A minibinder for a folate pathway kinase, swap by swap

The starting design is an 87-residue helical minibinder that rests its second and third helices against a largely loop-built surface of 2-amino-4-hydroxy-6-hydroxymethyldihydropteridine diphosphokinase from Peptococcaceae.

Target: MHANSAYLSLGSNLGDKEAYLKKALVYLDEVPEIRVAQKSSLYQTDPVGYTEQDFFLNAVVRVETTLNPDELLKNTQEIENRLGRKRTIHWGPRTMDIDILLFNEEKVSKPDLVIPHAEMLHRRFVLVPLAELDRQILIPGFGQAGKALEDCPDGERVFLVKTAEQW

Starting design: MGVFDRVMARIRELEAELERRERAVLARHRRSGTEGSPAGRRARAYFRAQKMRLAWKREQYESVYRQSVAEGKSPEEMDEIFARLRR

The two are predicted to dock like this:
Amino acid sequence: MHANSAYLSLGSNLGDKEAYLKKALVYLDEVPEIRVAQKSSLYQTDPVGYTEQDFFLNAVVRVETTLNPDELLKNTQEIENRLGRKRTIHWGPRTMDIDILLFNEEKVSKPDLVIPHAEMLHRRFVLVPLAELDRQILIPGFGQAGKALEDCPDGERVFLVKTAEQW
Amino acid sequence: MGVFDRVMARIRELEAELERRERAVLARHRRSGTEGSPAGRRARAYFRAQKMRLAWKREQYESVYRQSVAEGKSPEEMDEIFARLRR
């Protein structure tokens, strides 16, 4: 059985953000066809401009899966809904985002699913943790993640808050 | 104006800013006689890479747009698609 390798960006800016990210990993691993194989350190990303928003915690994970891209998306969306639904009931709008960054070396351009993620080359909060996992990851149509990070335009501040082992 | 049009307008603004910055930086290197230096070459490579990033992003959005039109998405569906894509 062939396993696929996919990279997911996780982000939360509401409530107990680390707990949300941890729960997302638990839910991903509970799917029989998905295994969380690697996780990055946990990073803080400060909001740009508007001071009433809370900061984000961000991480990137690699999953191994027998699912195809559409099936993986369905599962990540279900997980987003499970986490947002709980918070919407008691604590305001949900901000748990799970974005598919890469799936093998494939390109997908569908209304509901774009791989590689269209914004990733301009997001330090994606590229920092992605390159942490492996600087040689190929971003289709561009090059390696390490190079993408080195030349990424200056932008939001991204800080390590916990190593991969600490969260 | 729809979300796709706003995204594309922003990309065009960034491309124009990048071209202006490139021209200014390279002109400074010409005036200083440093076009062939390591710093001059790094500046060229930097701007080439930034232009590639914007072109890469533009193509991702345009590709999704073409597919969405081909699938008959309504204006409201198009806004949802592109809002989710850029979140």
């Amino acid at each position: 059985m062939h396993a696929n390798s996919a990279y997911l960006s996780l982000g939360s800016n509401l409530g107990d953000k680390e707990a949300y990210l941890k729960k997302a990993l638990v839910y991903l691993d509970e799917v029989p066809e998905i295994r969380v194989a690697q996780k990055s350190s946990l990073y803080q990303t400060d909001p740009v401009g508007y001071t009433e928003q809370d900061f984000f915690l961000n991480a990137v994970v690699r999953v191994e899966t027998t699912l195809n891209p559409d099936e993986l998306l369905k599962n990540t969306q279900e997980i987003e809904n499970r986490l947002g639904r709980k918070r919407t009931i008691h604590w305001g709008p949900r901000t748990m985002d799970i974005d598919i960054l890469l799936f093998n070396e494939e390109k997908v351009s569908k209304p509901d699913l774009v791989i590689p993620h269209a914004e990733m080359l301009h997001r330090r909060f994606v590229l920092v943790p992605l390159a942490e996992l492996d600087r040689q990851i190929l971003i289709p149509g561009f090059g390696q993640a390490g190079k993408a990070l080195e030349d990424c335009p200056d932008g939001e501040r991204v800080f390590l808050v916990k190593t991969a082992e600490q969260w | 104006m729809g979300v796709f049009d706003r995204v594309m307008a922003r990309i065009r603004e960034l491309e124009a800013e990048l071209e202006r910055r490139e021209r200014a930086v390279l002109a400074r290197h010409r005036r200083s006689g440093t076009e062939g230096s390591p710093a001059g070459r790094r500046a060229r490579a930097y701007f080439r890479a930034q232009k590639m990033r914007l072109a890469w992003k533009r193509e991702q959005y345009e590709s999704v747009y073409r597919q969405s039109v081909a699938e008959g998405k309504s204006p409201e569906e198009m806004d949802e698609i592109f809002a989710r894509l850029r979140r």

The binder's second helix runs from target D151, past L121, F142 and E119, to P111, while its tail reaches target E80, D97 and D99. All structures and binding outcomes here are computed estimates, and none has been measured. Every swap is made in the binder, on the best design so far, called the template.

1. Problem: A to S at position 49 and K to R at position 57 alter the second helix, where A49 touches target D151 and K57 salt-bridges target E119 beside H122. How does predicted binding change? Solution: It stays about the same, and the template stands. S49 only grazes D151, while R57 keeps the bridge and hydrogen-bonds to H122, suggesting that either positive side chain serves.

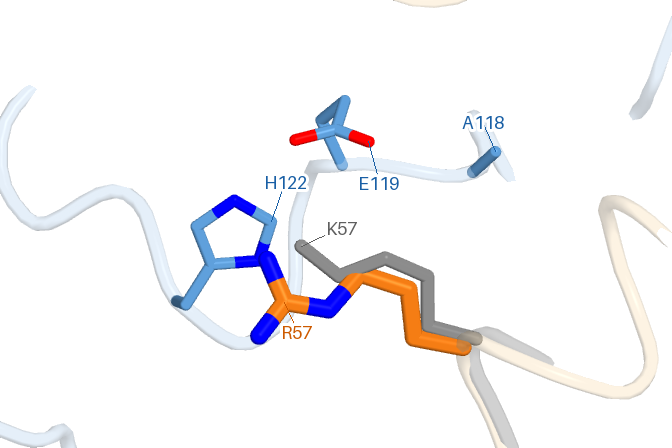
K to R at position 57 near target A118, E119 and H122, with the old side chain gray, the new one orange and target residues blue. The close-ups each come from a single predicted structure, whose polar contacts are dashed; the description keeps to bonds found in a majority of the models.

2. Problem: Does R to F at position 84, replacing a third-helix salt bridge to target E80, bring stronger predicted binding? Solution: No; it roughly matches the template, which stays. F84 merely brushes target Q77 and D112, so the lost bridge seems dispensable.

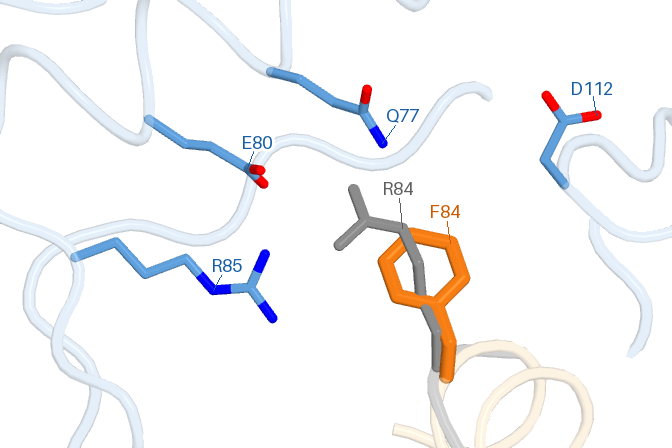
R to F at position 84, with target Q77, E80 and D112.

3. Problem: V to I at position 64 enlarges a second-helix residue lying against target V114. Would this variant be expected to bind better or worse? Solution: Neither; it is about level and is not kept. I64 also reaches target S109, K110 and P111, but contacts slip at binder A49, R53 and W56, perhaps cancelling the gain.

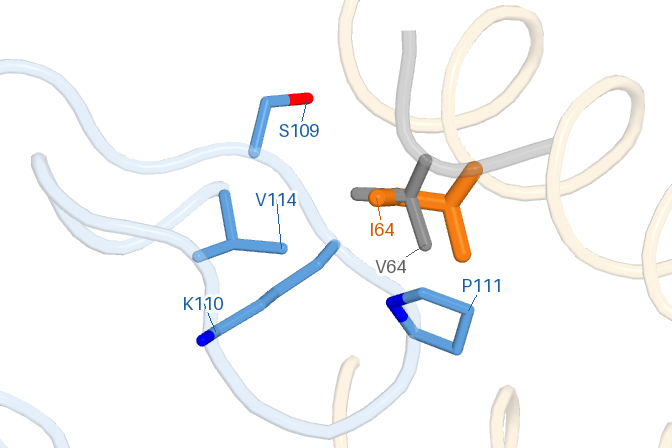
V to I at position 64, with target S109, K110, P111 and V114.

4. Problem: R to M at position 53 replaces a second-helix arginine that lies against target F142 and hydrogen-bonds to the backbone of L121, A148 and D151. What happens to modelled binding? Solution: It improves, and this variant becomes the template. M53 nestles against target L121, F142, D151 and C152, and binder M52 now meets F142 too. This partly greasy patch probably suits a flexible nonpolar chain better than a charge that must shed water.

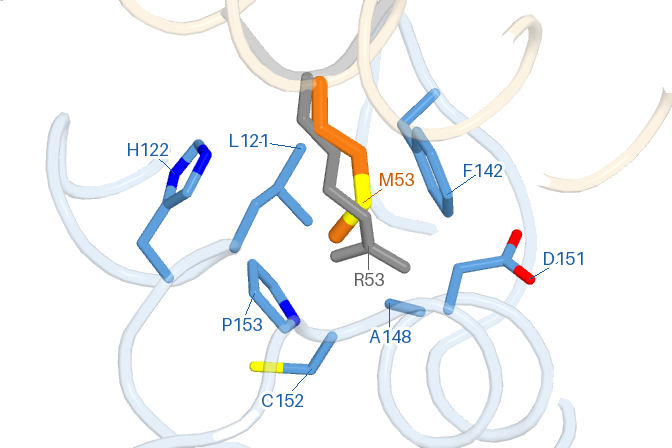
R to M at position 53, with target L121, F142, D151 and C152.

5. Problem: Does M to W at position 52, enlarging that neighbor on target F142, strengthen predicted binding? Solution: No, it weakens, and M52 stays. W52 still touches F142, but binder W56 loses its hold on target P140, G141 and F142. The bulky ring may crowd W56, one helical turn away.

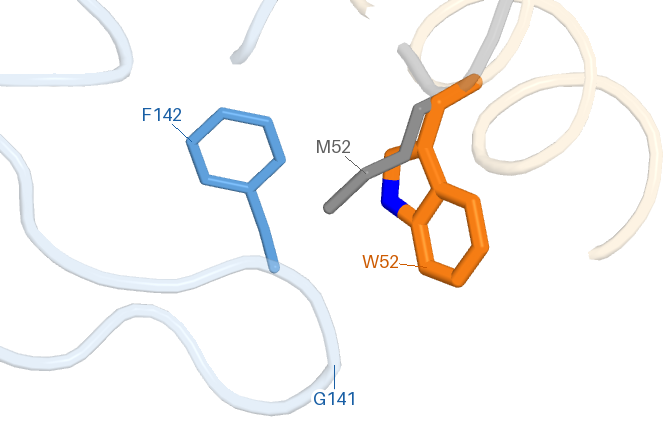
M to W at position 52, with target G141 and F142.

6. Problem: M to E at position 52, Y to R at position 61 and S to M at position 63 all change the second helix. M52 touches target F142, Y61 rests on target A118 and hydrogen-bonds to E119, and S63 hydrogen-bonds to target S109. Would predicted binding be better or worse? Solution: Far worse, so the template holds. The variant cannot be placed reliably, leaving no contacts to interpret. A charge beside F142 and lost hydrogen bonds are possible costs, but no swap can be singled out.

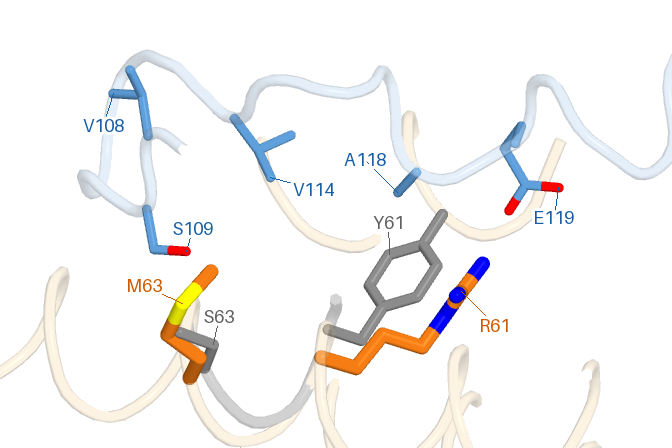
Y to R at position 61 and S to M at position 63, overlaid on the template's pose near target S109, A118 and E119.

7. Problem: Y to F at position 61 removes the hydroxyl facing target E119, and R to F at position 86 changes a third-helix residue whose backbone bonds to target R123. How does computed binding respond? Solution: It erodes sharply, and both swaps are dropped. F61 keeps its packing but loses the hydrogen bond; F86 keeps the backbone bond and meets target W91 and E119. Binder M52 also leaves target F142. Losing the hydroxyl, a positive charge near an acidic surface, or both may be responsible.

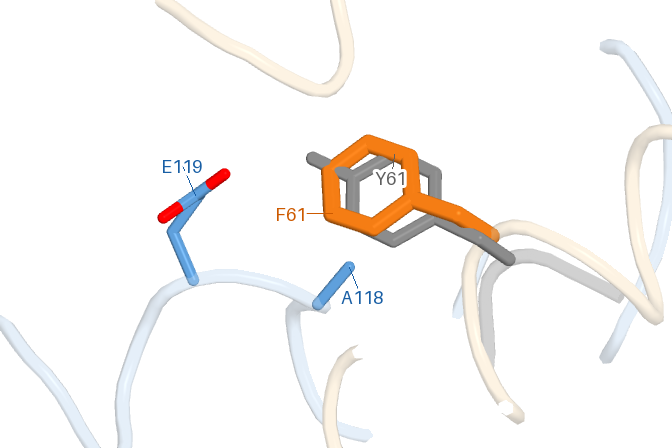
Y to F at position 61, with target A118 and E119.

8. Problem: This variant combines V to I at position 64, I to V at position 81 and R to Q at position 87. V64 touches target V114, third-helix I81 touches target P111, and terminal R87 salt-bridges target E80, D97 and D99. Is stronger binding predicted? Solution: No, much weaker, and the template remains. I64 and V81 keep those partners, but Q87 retains only a backbone bond to target R123. Since I64 alone is neutral, the lost bridges are the likeliest cause, though V81 may contribute.

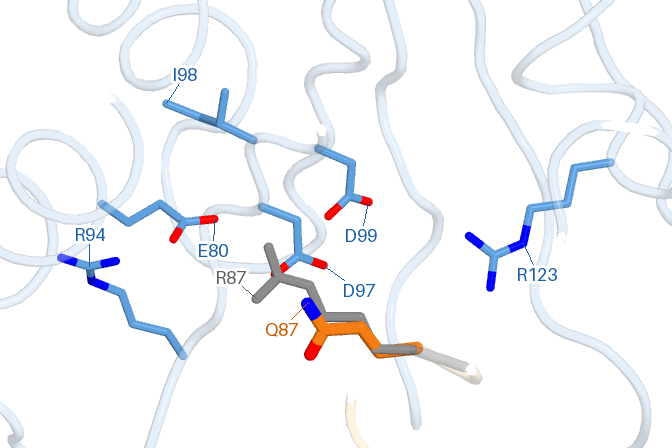
R to Q at position 87, with target E80, D97, D99 and R123.

9. Problem: A to R at position 45 changes a second-helix residue with no lasting target contact, and L to M at position 85 changes a third-helix residue on target V114. Would modelled binding be better or worse? Solution: Better, and both swaps enter the template. R45 still has no steady partner, M85 adds target A118, and binder R87 gains a backbone bond to target H117. Closer packing or added positive charge near an acidic surface could each help.

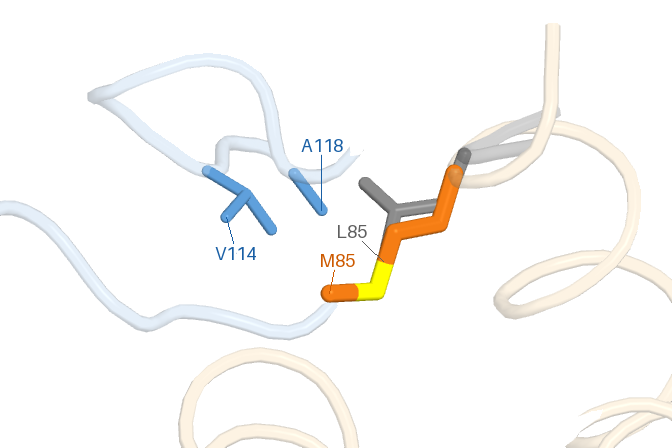
L to M at position 85, with target V114 and A118.

10. Problem: Q to F at position 50 replaces a hydrogen bond donor to the backbone of target D151, while E to K at position 71 and I to V at position 81 change residues touching target P111. What is the predicted effect? Solution: Binding erodes, so none is kept. F50 trades the bond for contact with target P153, and K71 and V81 stay on P111. Binder M53 gains contacts, but V64 and Q67 lose theirs, which together with the missing bond may tip the balance.

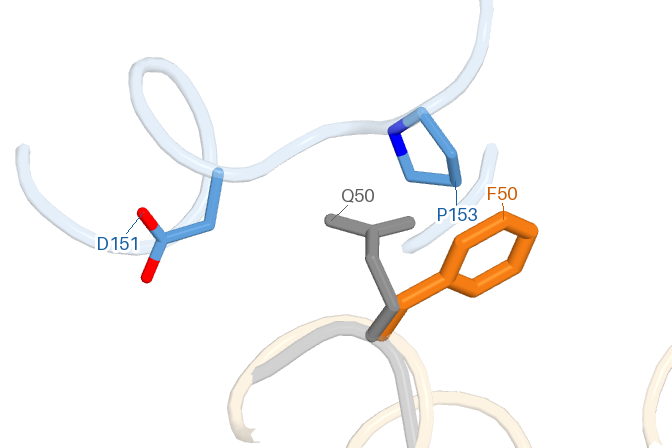
Q to F at position 50, with target D151 and P153.

11. Problem: Q to N at position 50, W to F at position 56 and Q to A at position 67 shrink second-helix side chains. Q50 bonds to target D151, W56 lies among target P116, L121 and F142 while bonding to the P140 backbone, and Q67 touches target P111. Does stronger predicted binding result? Solution: Yes, and this becomes the template. N50 keeps its bond, F56 gives up P140 and A118 but reaches target I139, and A67 hardly meets the target. The smaller ring may fit this nonpolar hollow better, although the swaps are not tested separately.

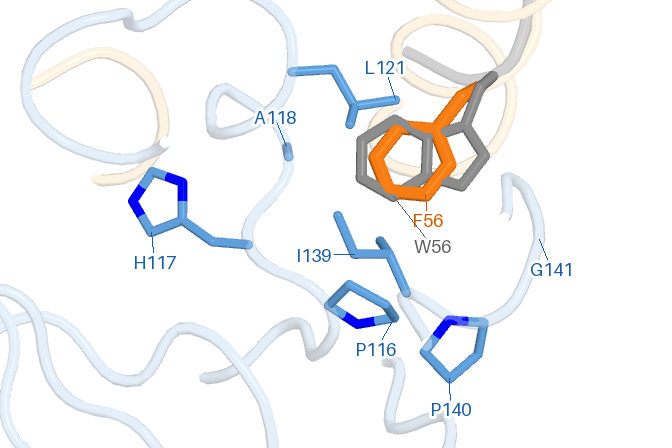
W to F at position 56, with target P116, L121, I139 and P140.

12. Problem: L to M at position 54 changes a residue grazing target H122, and K to E at position 57 reverses the charge paired with target E119. Would expected binding be better or worse? Solution: Far worse, and the template is unchanged. M54 has no stable contact, while E57 hydrogen-bonds to H122 but sits close to E119. Repulsion in place of a salt bridge probably explains much of the drop.

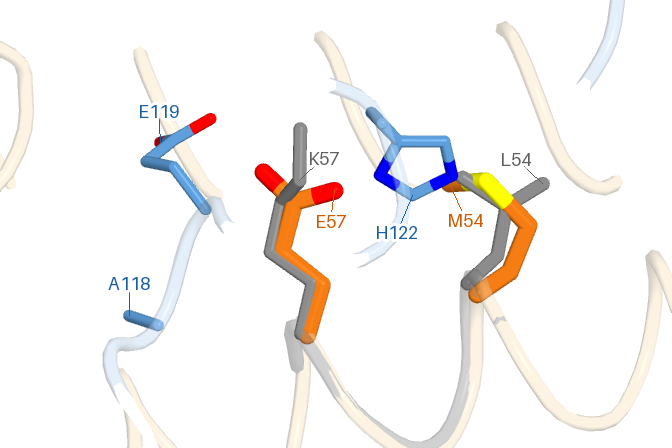
K to E at position 57 and L to M at position 54, with target E119 and H122.

13. Problem: N to V at position 50 and R to Y at position 87 replace the partners of the target's D151 backbone and its E80, D97 and D99 cluster, respectively. How does predicted binding change? Solution: It falls steeply, and neither swap is kept. V50 touches target P153 and Y87 leans on target W91 and R94, but this packing apparently cannot repay the lost hydrogen bonds and salt bridges.

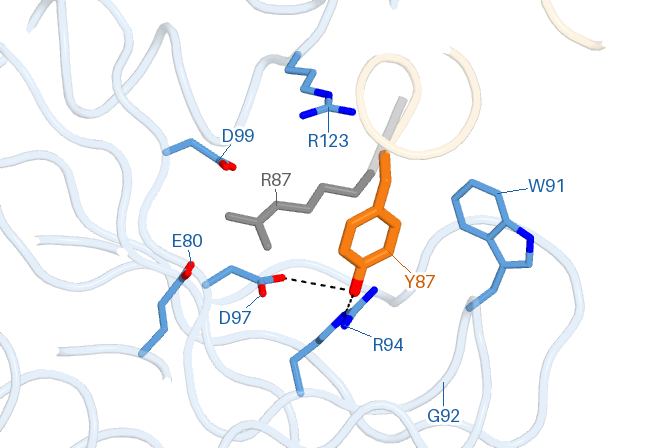
R to Y at position 87, with target E80, W91, R94, D97 and D99.

14. Problem: Q to V at position 60, Y to V at position 61 and R to Q at position 87 replace residues bonded, respectively, to the target's P116 backbone, E119 and acidic cluster. Does computed binding strengthen? Solution: No, it weakens greatly, and the template stays. The binder sits differently, with V60 on target S109, V61 lacking a steady partner and Q87 skimming target H117 and E119. Removing several polar anchors at once probably unseats it.

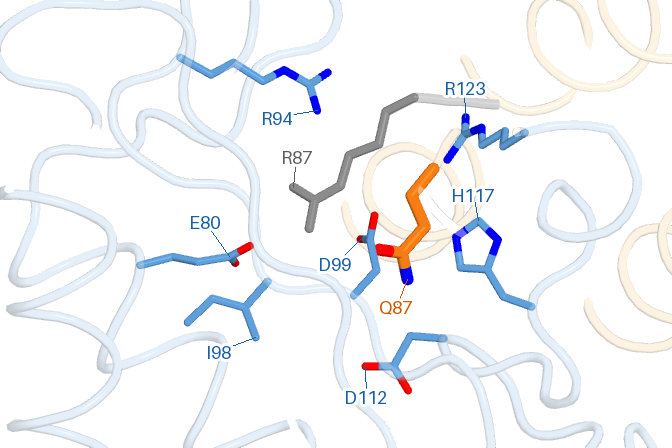
R to Q at position 87, with target E80, D99, H117 and R123.

15. Problem: K to S at position 57 shortens the side chain that salt-bridges target E119 and rests on H122. Would predicted binding be better or worse? Solution: Worse, so K57 stays. S57 hydrogen-bonds to target H122 and the A118 backbone, but the bridge is gone. Charge seems to matter here, since the arginine variant holds level, serine loses ground and the glutamate variant loses far more.

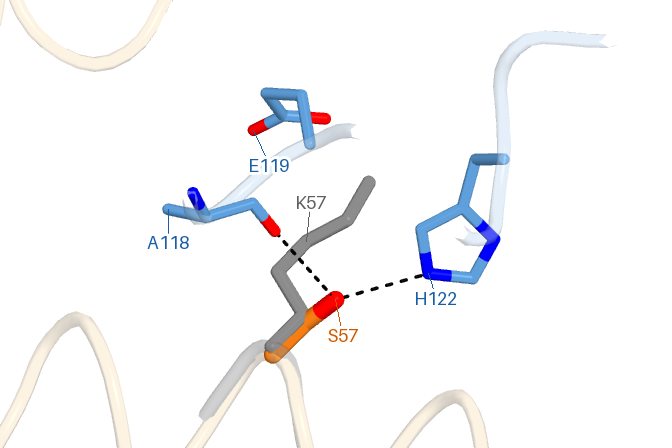
K to S at position 57, with target A118, E119 and H122.

The best design overall is variant 11, predicted to bind far better than the start, with a confidently modelled interface. Its new residues are R45, N50, M53, F56, A67 and M85.

Final design: MGVFDRVMARIRELEAELERRERAVLARHRRSGTEGSPAGRRARRYFRANKMMLAFKREQYESVYRASVAEGKSPEEMDEIFARMRR

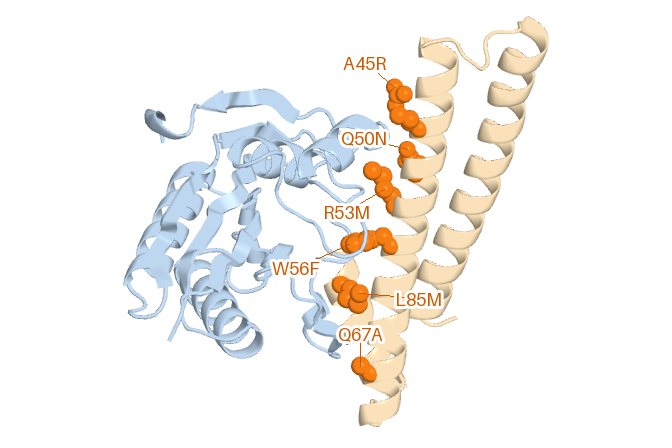
The final complex, with the target pale blue, the binder pale orange and side chains that differ from the start as orange spheres.

The predictions favor a binder with moderately sized nonpolar side chains on the target's L121 and F142 patch: methionine at positions 52 and 53 and, with less direct evidence, phenylalanine at 56. Binder V64, I81 and M85 extend the packing over target V114 and P111. Positive charge is favored at position 57, facing target E119, and arginine at 87, facing target E80, D97 and D99. Binder N50, Q60 and Y61 supply hydrogen bonds that appear worth keeping, although these positions, like 87, change only alongside others. The predictions argue against tryptophan at 52, a neutral or acidic residue at 57, and trading the tail's salt bridges or those hydrogen bonds for packing alone.